# Swapping residues in a nanobody against a GAF domain protein

The target is a GAF domain-containing protein from Actinomycetota.

Target sequence: MGSMSTESQPLTAALRDAALDALVGALREALDVGRCTLRLDRPGETFPVVHESRAPGVGTLIGETTVVLTGQPVVEAMLAGVPQVVQDDCATASDDPAFQRMLGVYGGMASQIVTAVRVDGELRGIVSLHQLGTARRWTAAETEAAARGAGLIGAVLAEAAR

Starting nanobody, numbered sequentially rather than by an antibody scheme: QVQLVESGGGLVQTGDSLRLSCAASGRTDDIFTSGWFRQAPGKERELVAAITRSGSLIYYADFAKGRFTISRDNAKNMLYLRMSSLKPEDTAVYYCAAHTRERRGGVVVYKRYWGQGTQVTVSS

Predicted starting complex, target first:
């Protein structure tokens, strides 16, 4: 018992990252979408994509730098306390030019669910489910599943901060 | 750097309508999103509605959908909440909120400002 420790800082971070990867992957599979991203609050950056799950052939958003998140309507809504944004048809969801440009950069994103990850009321991350190609109508069960997934991610983040 | 003053609260009957107003002053150009929150006795403050500066995104909590309308008048620096079909469970203190993106020595700082609140009481 005392000789087996998982409490070293590098190992604890590895377990947290594996848990976040697994949750992001589980959300993508459960919602049957082409991409699921988790953006995390990091010093000196504006919510970079840190964890991502994608179907074969889907482009990555890790390291994408041409979409400026400051000024994106969905991100600003999350910063203002909005818990979830559900867009059945992204093409008509906003006429904001930055948003419209983002849809192209994101590989033809047609529908999305974006859910805030909050710990103690503070925005710590943003989890996004991307339906690519053809728009779809999200069900209440799907938006609830996304919200529960965000809650589990928040629990992992809260535990890691201990 | 932003001051918010709510008005328009009061005592009304179930089924009535009421319009809340919020006047913003100071560095209002820094505001990127405005919203209304409410807090009932013994409960946490909860988001009612939010609107981005451009109006490109509007959010309503489930209890507000179909009954409440958020709007803004940029020329007057006013934010509004029109509430219709009011119910006793809508009884709360309503707060105006403004969220700013501010530059301080080359660093962007996000802040939230609150008004003092206005009481809405809906009697049965």
């Amino acid at each position: 018992m005392g000789s087996m420790s998982t409490e070293s800082q590098p190992l604890t971070a590895a377990l947290r990252d594996a848990a976040l990867d697994a949750l992001v992957g589980a959300l993508r599979e459960a919602l049957d979408v082409g991409r699921c991203t988790l953006r995390l609050d990091r010093p000196g950056e504006t919510f970079p994509v840190v964890h991502e799950s994608r179907a074969p052939g889907v482009g990555t958003l890790i390291g994408e730098t041409t979409v400026v998140l400051t000024g994106q309507p969905v991100v600003e809504a999350m910063l203002a306390g909005v818990p979830q944004v559900v867009q059945d048809d992204c093409a008509t969801a906003s006429d904001d030019p930055a948003f419209q440009r983002m849809l192209g950069v994101y590989g033809g994103m047609a529908s999305q669910i974006v859910t805030a990850v909050r710990v103690d009321g503070e925005l710590r991350g943003i989890v996004s489910l991307h339906q690519l190609g053809t728009a779809r109508r999200w069900t209440a069960a799907e938006t609830e599943a996304a919200a529960r997934g965000a809650g589990l991610i928040g629990a992992v983040l809260a535990e890691a901060a201990r | 750097q932003v001051q918010l003053v709510e008005s328009g609260g009061g005592l009304v009957q179930t089924g009535d309508s009421l319009r809340l107003s919020c006047a913003a002053s100071g560095r209002t150009d820094d505001i990127f999103t405005s919203g209304w929150f409410r807090q009932a006795p013994g409960k946490e403050r909860e988001l009612v509605a939010a609107i981005t500066r451009s109006g490109s995104l509007i959010y309503y909590a489930d209890f507000a959908k179909g009954r409440f309308t958020i709007s803004r008048d940029n020329a007057k620096n006013m934010l509004y909440l029109r509430m219709s079909s009011l119910k006793p469970e809508d009884t709360a203190v309503y707060y105006c909120a403004a969220h700013t993106r501010e530059r301080r020595g080359g660093v962007v700082v996000y802040k939230r400002y609150w008004g003092q609140g206005t009481q809405v009481t809906v009697s049965s």

Every verdict on binding here comes from modelled structures, so both the structures and the outcomes are computed, not measured.

## Round 1

Problem: The starting nanobody is the first parent. Its L57, in CDR2, rests on target V74, A77 and V85. Its R101, in CDR3, touches target T70 and forms a salt bridge with E76. What do L57K and R101Y do together?

Solution: Predicted affinity is far lower, and the parent stays. The model cannot place the variant reliably, so its contacts are unknown. Putting a charge on a nonpolar patch and removing a salt bridge are both plausible causes.

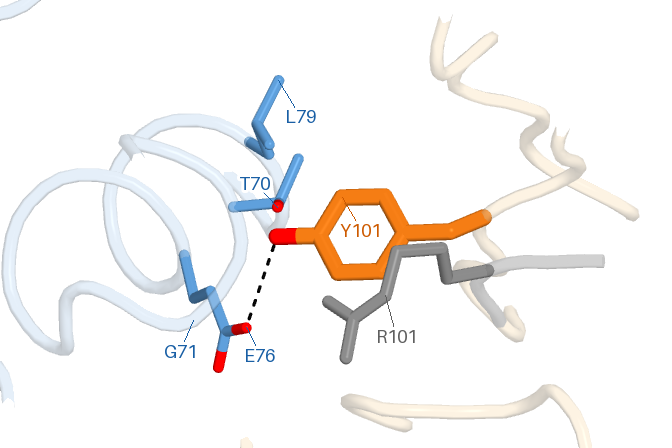
R101Y is shown near target T70, G71, E76 and L79, with the old side chain gray, the new one orange and target residues blue. In every panel, a dashed line is a polar contact in that particular model; the text goes by what most predictions agree on, which may be fewer bonds.

## Round 2

Problem: Binder F32, in CDR1, lies against target E76 and L79, and Y110, in CDR3, also meets L79. How does F32E fare with Y110F and R101Y, which removes the salt bridge?

Solution: The swaps are predicted to destabilize the complex severely, leaving no trustworthy pose. The new glutamate may repel target E76 just as that residue loses its positive partner.

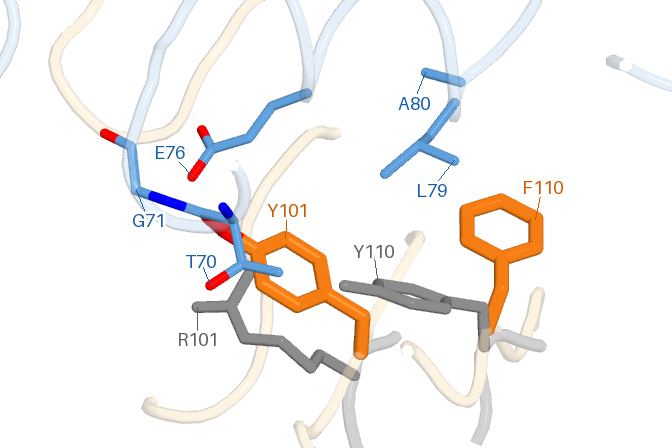
R101Y and Y110F appear with target T70, G71, E76, L79 and A80.

## Round 3

Problem: In CDR2, binder S56 grazes target P73, A93, S94 and D96, while Y59 covers V82 and P83. What follows from S56K and Y59H?

Solution: The pair is expected to reduce affinity sharply, and no dependable pose emerges. A lysine near target aspartates looks attractive, but histidine may cover V82 and P83 less well than tyrosine. The two effects cannot be separated.

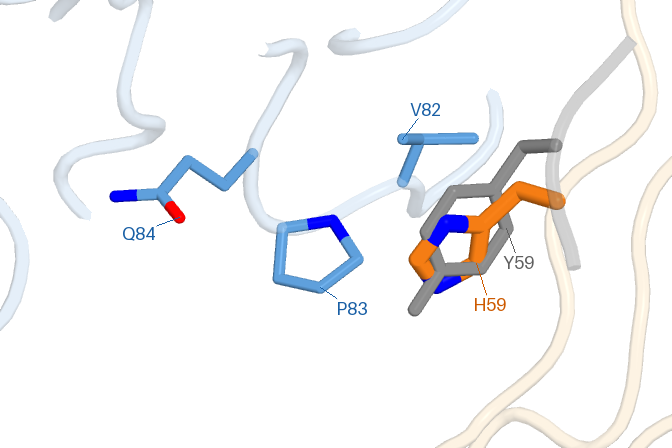
Y59H is drawn beside target V82, P83 and Q84.

## Round 4

Problem: S56L, L57F and R101L put hydrophobic side chains at the binder's light contact near target S94, its contact with V74, A77 and V85, and its salt bridge to E76. How does affinity respond?

Solution: The set is predicted to be very harmful, and the binding geometry is uncertain. Leucine cannot pair with a charge, and phenylalanine may be too bulky for position 57.

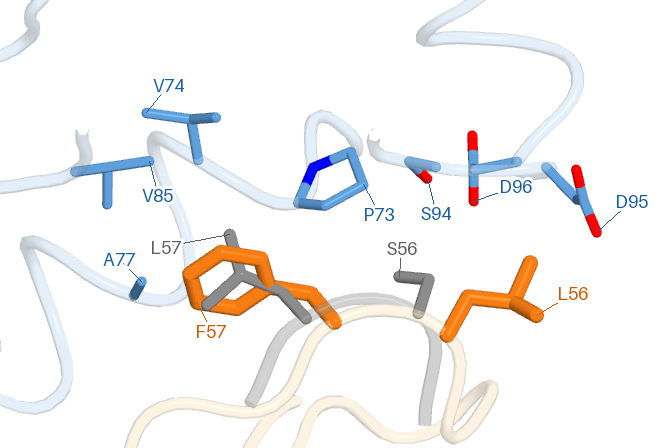
L57F and S56L are shown among target P73, V74, A77, V85 and S94 to D96.

## Round 5

Problem: Binder H99, in CDR3, touches target A80 and hydrogen-bonds to its backbone. What happens when H99I joins R101Q at the salt bridge to E76?

Solution: Predicted affinity is much lower, again without a reliable pose. Isoleucine cannot make the side-chain hydrogen bond, and glutamine is polar but uncharged. Either loss could matter.

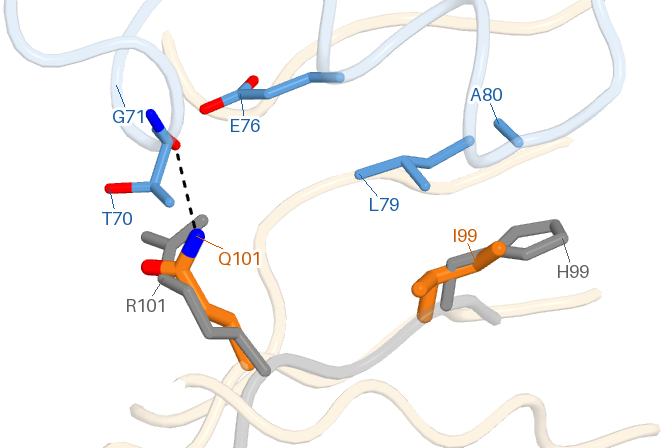
R101Q and H99I appear alongside target T70, G71, E76, L79 and A80.

## Round 6

Problem: Binder Y59 sits on target V82 and P83, and binder Y110 on target L79. What is the effect of Y59V with Y110T?

Solution: These swaps are predicted to destabilize the complex greatly, and the model settles on no convincing arrangement. R101 is intact, so the salt-bridging residue alone seems insufficient. The short side chains probably cannot reach the surfaces the rings cover.

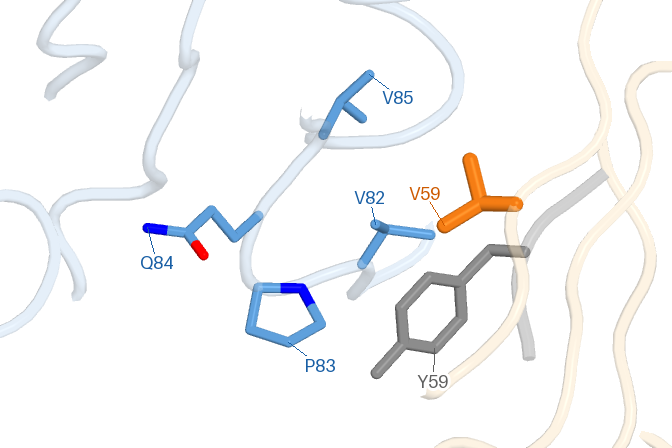
Y59V is shown with target V82, P83, Q84 and V85.

## Round 7

Problem: Binder F32 contacts target E76 and L79, T33 in CDR1 contacts A80, and Y59 contacts V82 and P83. How do F32Y, T33V and Y59S compare with the parent?

Solution: Predicted affinity is lower, so the starting design remains the parent. Binder V33 keeps target A80, and Y110 gains a hydrogen bond to E76. However, Y32 loses L79 and S59 loses P83, and this thinner packing may outweigh the new bond.

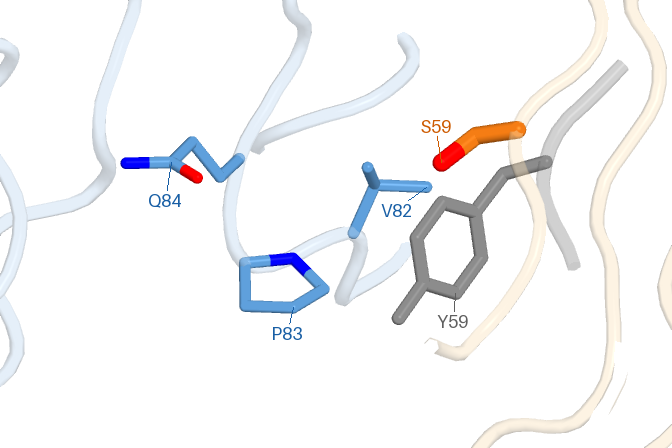
Y59S is pictured next to target V82, P83 and Q84.

## Round 8

Problem: Binder F32 leans on target E76 and L79, while S56 only brushes P73, A93, S94 and D96. What do F32V and S56D bring?

Solution: The pair is expected to enhance affinity greatly, and both swaps enter the new parent. Binder D56 packs against target S94 and hydrogen-bonds to it and to the D95 backbone. Acidic neighbors evidently need not exclude an aspartate that finds hydrogen-bond donors.

Binder V32 retains target E76, and R101 lets go of T70. Binder Y110 now presses on E76 and hydrogen-bonds to it and to the G71 backbone. The smaller valine may let Y110 settle in, though neither swap can take sole credit.

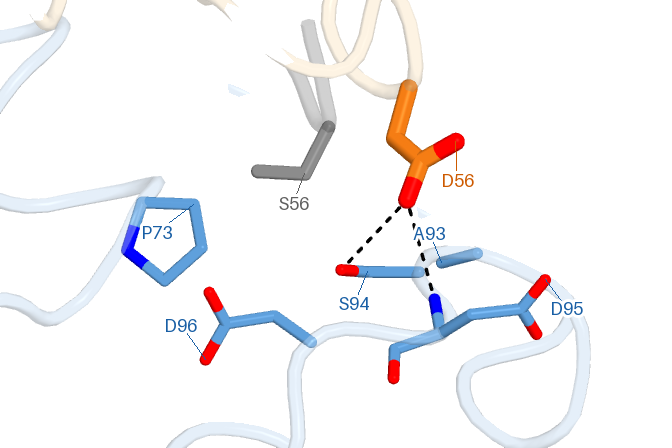
S56D is shown by target P73, A93, S94, D95 and D96.

## Round 9

Problem: Binder D56 bonds to target S94 and D95, R101 pairs with E76, and R112 in CDR3 skims L79, A80 and G81. What comes of D56E, R101H and R112L?

Solution: The combination is predicted to be highly harmful and yields no reliable pose, so the parent is kept. Glutamate may overreach the aspartate's partners, while histidine, short and mostly neutral, is probably a poor substitute in the salt bridge.

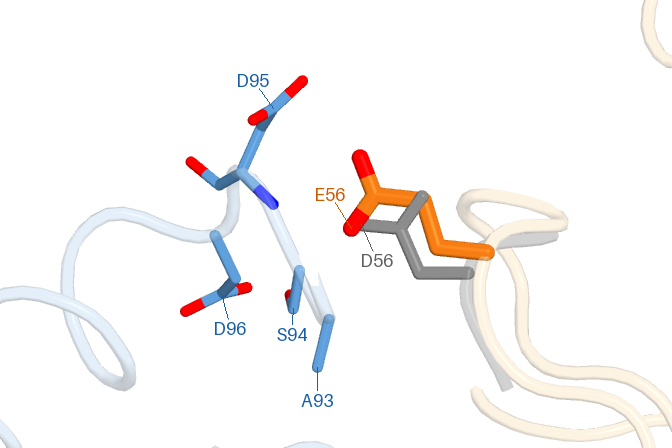
D56E, with the variant laid onto the parent's pose, appears near target A93, S94, D95 and D96.

## Round 10

Problem: Binder T52, in CDR2, lies at the fringe of target P73 and A77, and D56 bonds to S94 and D95. How do T52F and D56L fare?

Solution: Predicted affinity is far lower. Binder F52 reaches target A77 and V82, and Y110 picks up T70, but L57 loses V74 and A77. Binder L56 touches S94 without hydrogen bonding. The new ring may displace its neighbor while the loop loses its polar anchor.

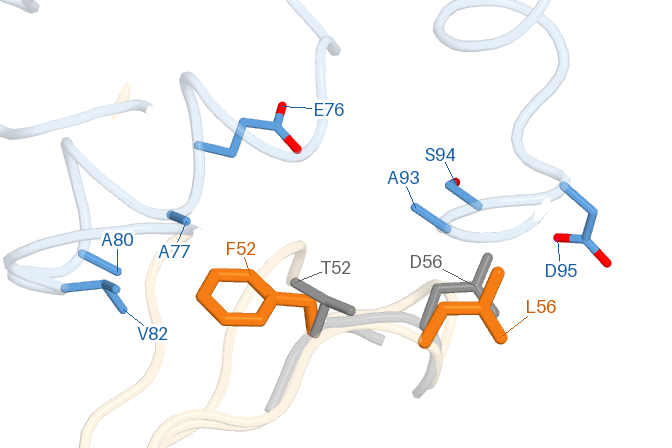
D56L and T52F are drawn with target E76, A77, A80, V82 and A93 to D95.

## Round 11

Problem: In this parent, binder T33 touches target A80 and hydrogen-bonds to the E76 backbone, while D56 holds S94 and D95. What is the net effect of T33V and D56T?

Solution: The pair is predicted to be harmless, with affinity about the same, and is not carried forward. Binder V33 packs against target E76 and A80, whereas T56 only grazes A93, S94 and D95. Better packing may offset the lost hydrogen bonds, or those bonds may matter less than they appear to.

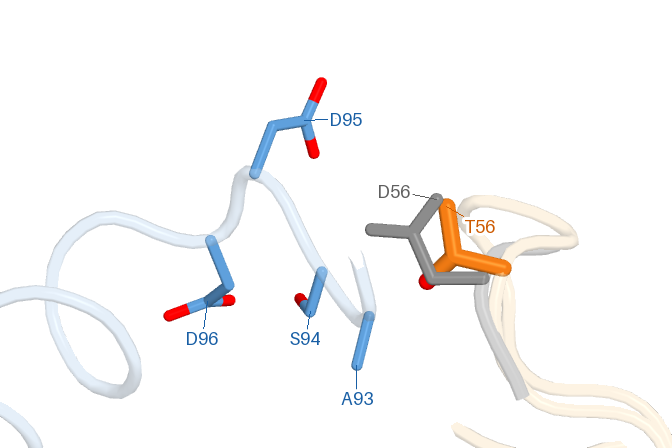
D56T sits beside target A93, S94, D95 and D96.

## Round 12

Problem: Binder D56 bonds to target S94 and D95, H99 rests on A80, and E102 in CDR3 has no steady partner. What do D56S, H99F and E102S do?

Solution: They are expected to reduce affinity, and the parent stands. Binder F99 adds target L79 and T52 meets P73, while S102 stays out of steady contact. But S56 makes only glancing contact, and Y110 loses its bond to the G71 backbone. The missing hydrogen bonds probably cost more than the packing returns.

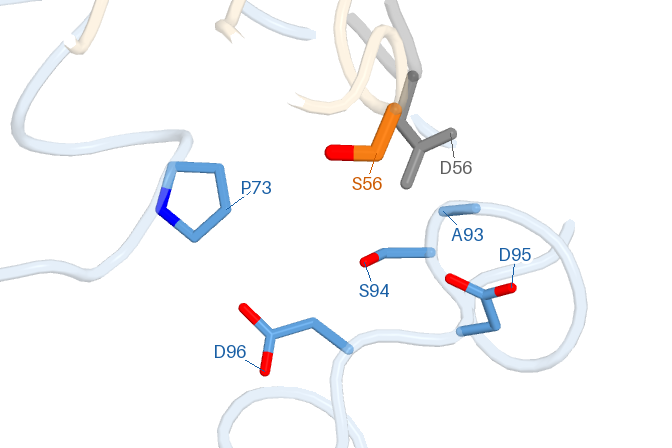
D56S is seen with target P73, A93, S94, D95 and D96.

## Round 13

Problem: D56Q and L57P alter adjacent binder residues, one bonded to target S94 and D95, the other nestled against V74, A77 and V85. What is the result?

Solution: A large destabilization of the complex is predicted, with no credible pose. Proline restricts the backbone and may distort CDR2, while glutamine changes both reach and charge.

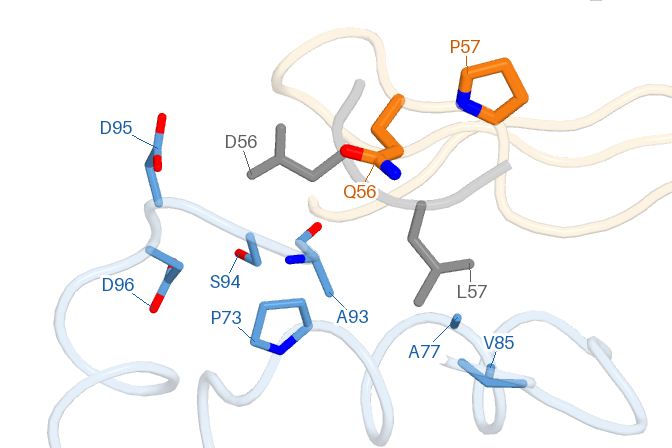
D56Q and L57P, with the variant laid onto the parent's pose, are shown near target P73, A77, V85 and A93 to D96.

## Round 14

Problem: Binder T33 meets target A80 and bonds to the E76 backbone, and L57 contacts V74, A77 and V85. How does T33V perform with L57I?

Solution: The swaps are predicted to be helpful, and both pass into the new parent. Binder V33 packs against target E76 and A80, I57 trades A77 for P73, and framework residue L47 gains G81. Both new side chains are nonpolar and branch close to the backbone, which may suit this helical surface. Unlike in round 11, D56 is also retained.

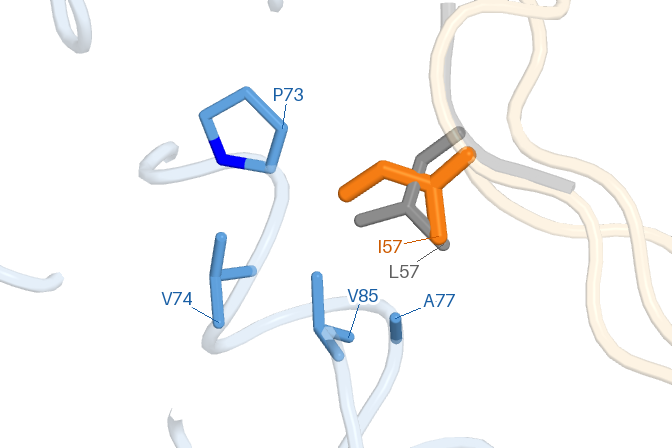
L57I is shown against target P73, V74, A77 and V85.

## Round 15

Problem: Binder T52 brushes target P73, H99 touches A80, and V108 in CDR3 touches T70. What follows from T52N, H99L and V108I?

Solution: Predicted affinity is higher, and all three swaps join the parent. Binder L99 spans target E76, L79 and A80, while R112 now packs against A80 and bonds to the L79 backbone. N52 and I108 keep their predecessors' contacts. Binder L47 loses target G81, I57 loses V85, and D56 loses its bond to D95. A closer fit around the end of the target helix is the likeliest gain, though no swap is isolated.

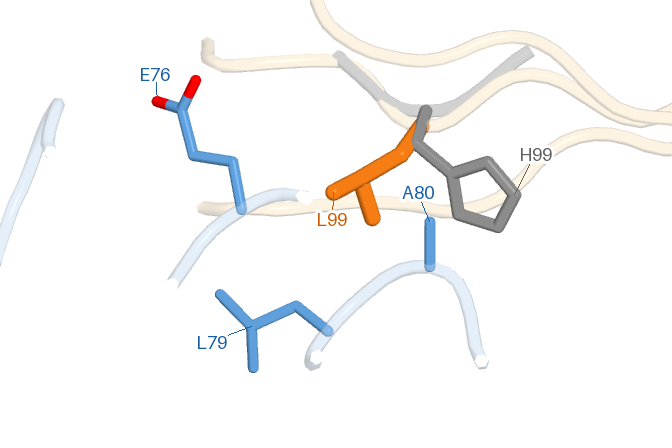
H99L appears with target E76, L79 and A80.

## Round 16

Problem: Binder V32 touches target E76, and L99 covers E76, L79 and A80. What happens with V32Y and L99H?

Solution: The pair is expected to reduce affinity markedly, so the parent stays. Binder Y32 contacts target E76 and A80, and H99 bonds to the A80 backbone but gives up E76 and L79. Elsewhere, binder V33 loses E76, L47 loses V82 and I108 loses T70. The bulky tyrosine may crowd the interface, and histidine's hydrogen bond seems a poor exchange for leucine's packing.

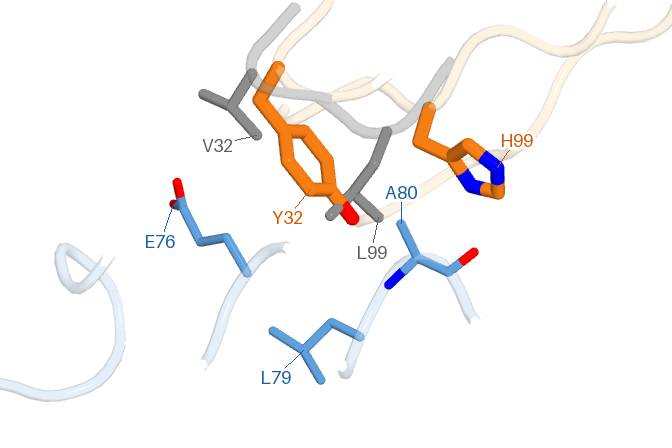
L99H and V32Y are drawn near target E76, L79 and A80.

## The resulting design

The best design comes from round 15 and carries F32V, T33V, T52N, S56D, L57I, H99L and V108I. Its interface is modelled with confidence, and its predicted affinity is far higher than the starting nanobody's.

Final sequence: QVQLVESGGGLVQTGDSLRLSCAASGRTDDIVVSGWFRQAPGKERELVAAINRSGDIIYYADFAKGRFTISRDNAKNMLYLRMSSLKPEDTAVYYCAALTRERRGGVIVYKRYWGQGTQVTVSS

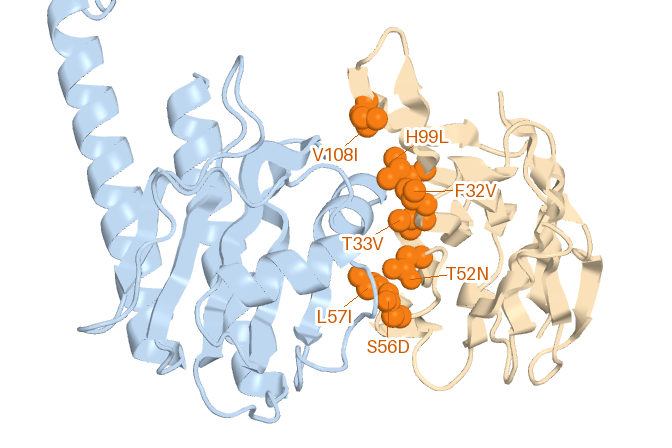
The whole final complex shows the target in pale blue, the binder in pale orange and the side chains that differ from the start as orange spheres.

## What this target wants from a binder

The predictions favor a snug, largely nonpolar fit along the target helix from P73 to A80. On the binder, that means small valines at 32 and 33, isoleucine at 57 against P73 and V74, and leucine at 99 across E76, L79 and A80. Beside the helix, binder L47 and Y59 cover target V82, Y59 extends to P83, and I108 meets T70.

Target E76 is the polar hub, taking a salt bridge from binder R101 and a hydrogen bond from Y110. That tyrosine also packs against T70, E76 and L79 and bonds to the G71 backbone. Binder R112 bonds to the L79 backbone, and a short aspartate at 56 reaches target S94, although threonine there is tolerated alongside T33V.

The predictions disfavor replacing binder R101, Y59 or Y110, placing bulky rings at 32, 52 or 57, putting lysine or proline at 57, and using long side chains at 56. Because every round combines swaps, these preferences are inferred from patterns and are not established for any single position.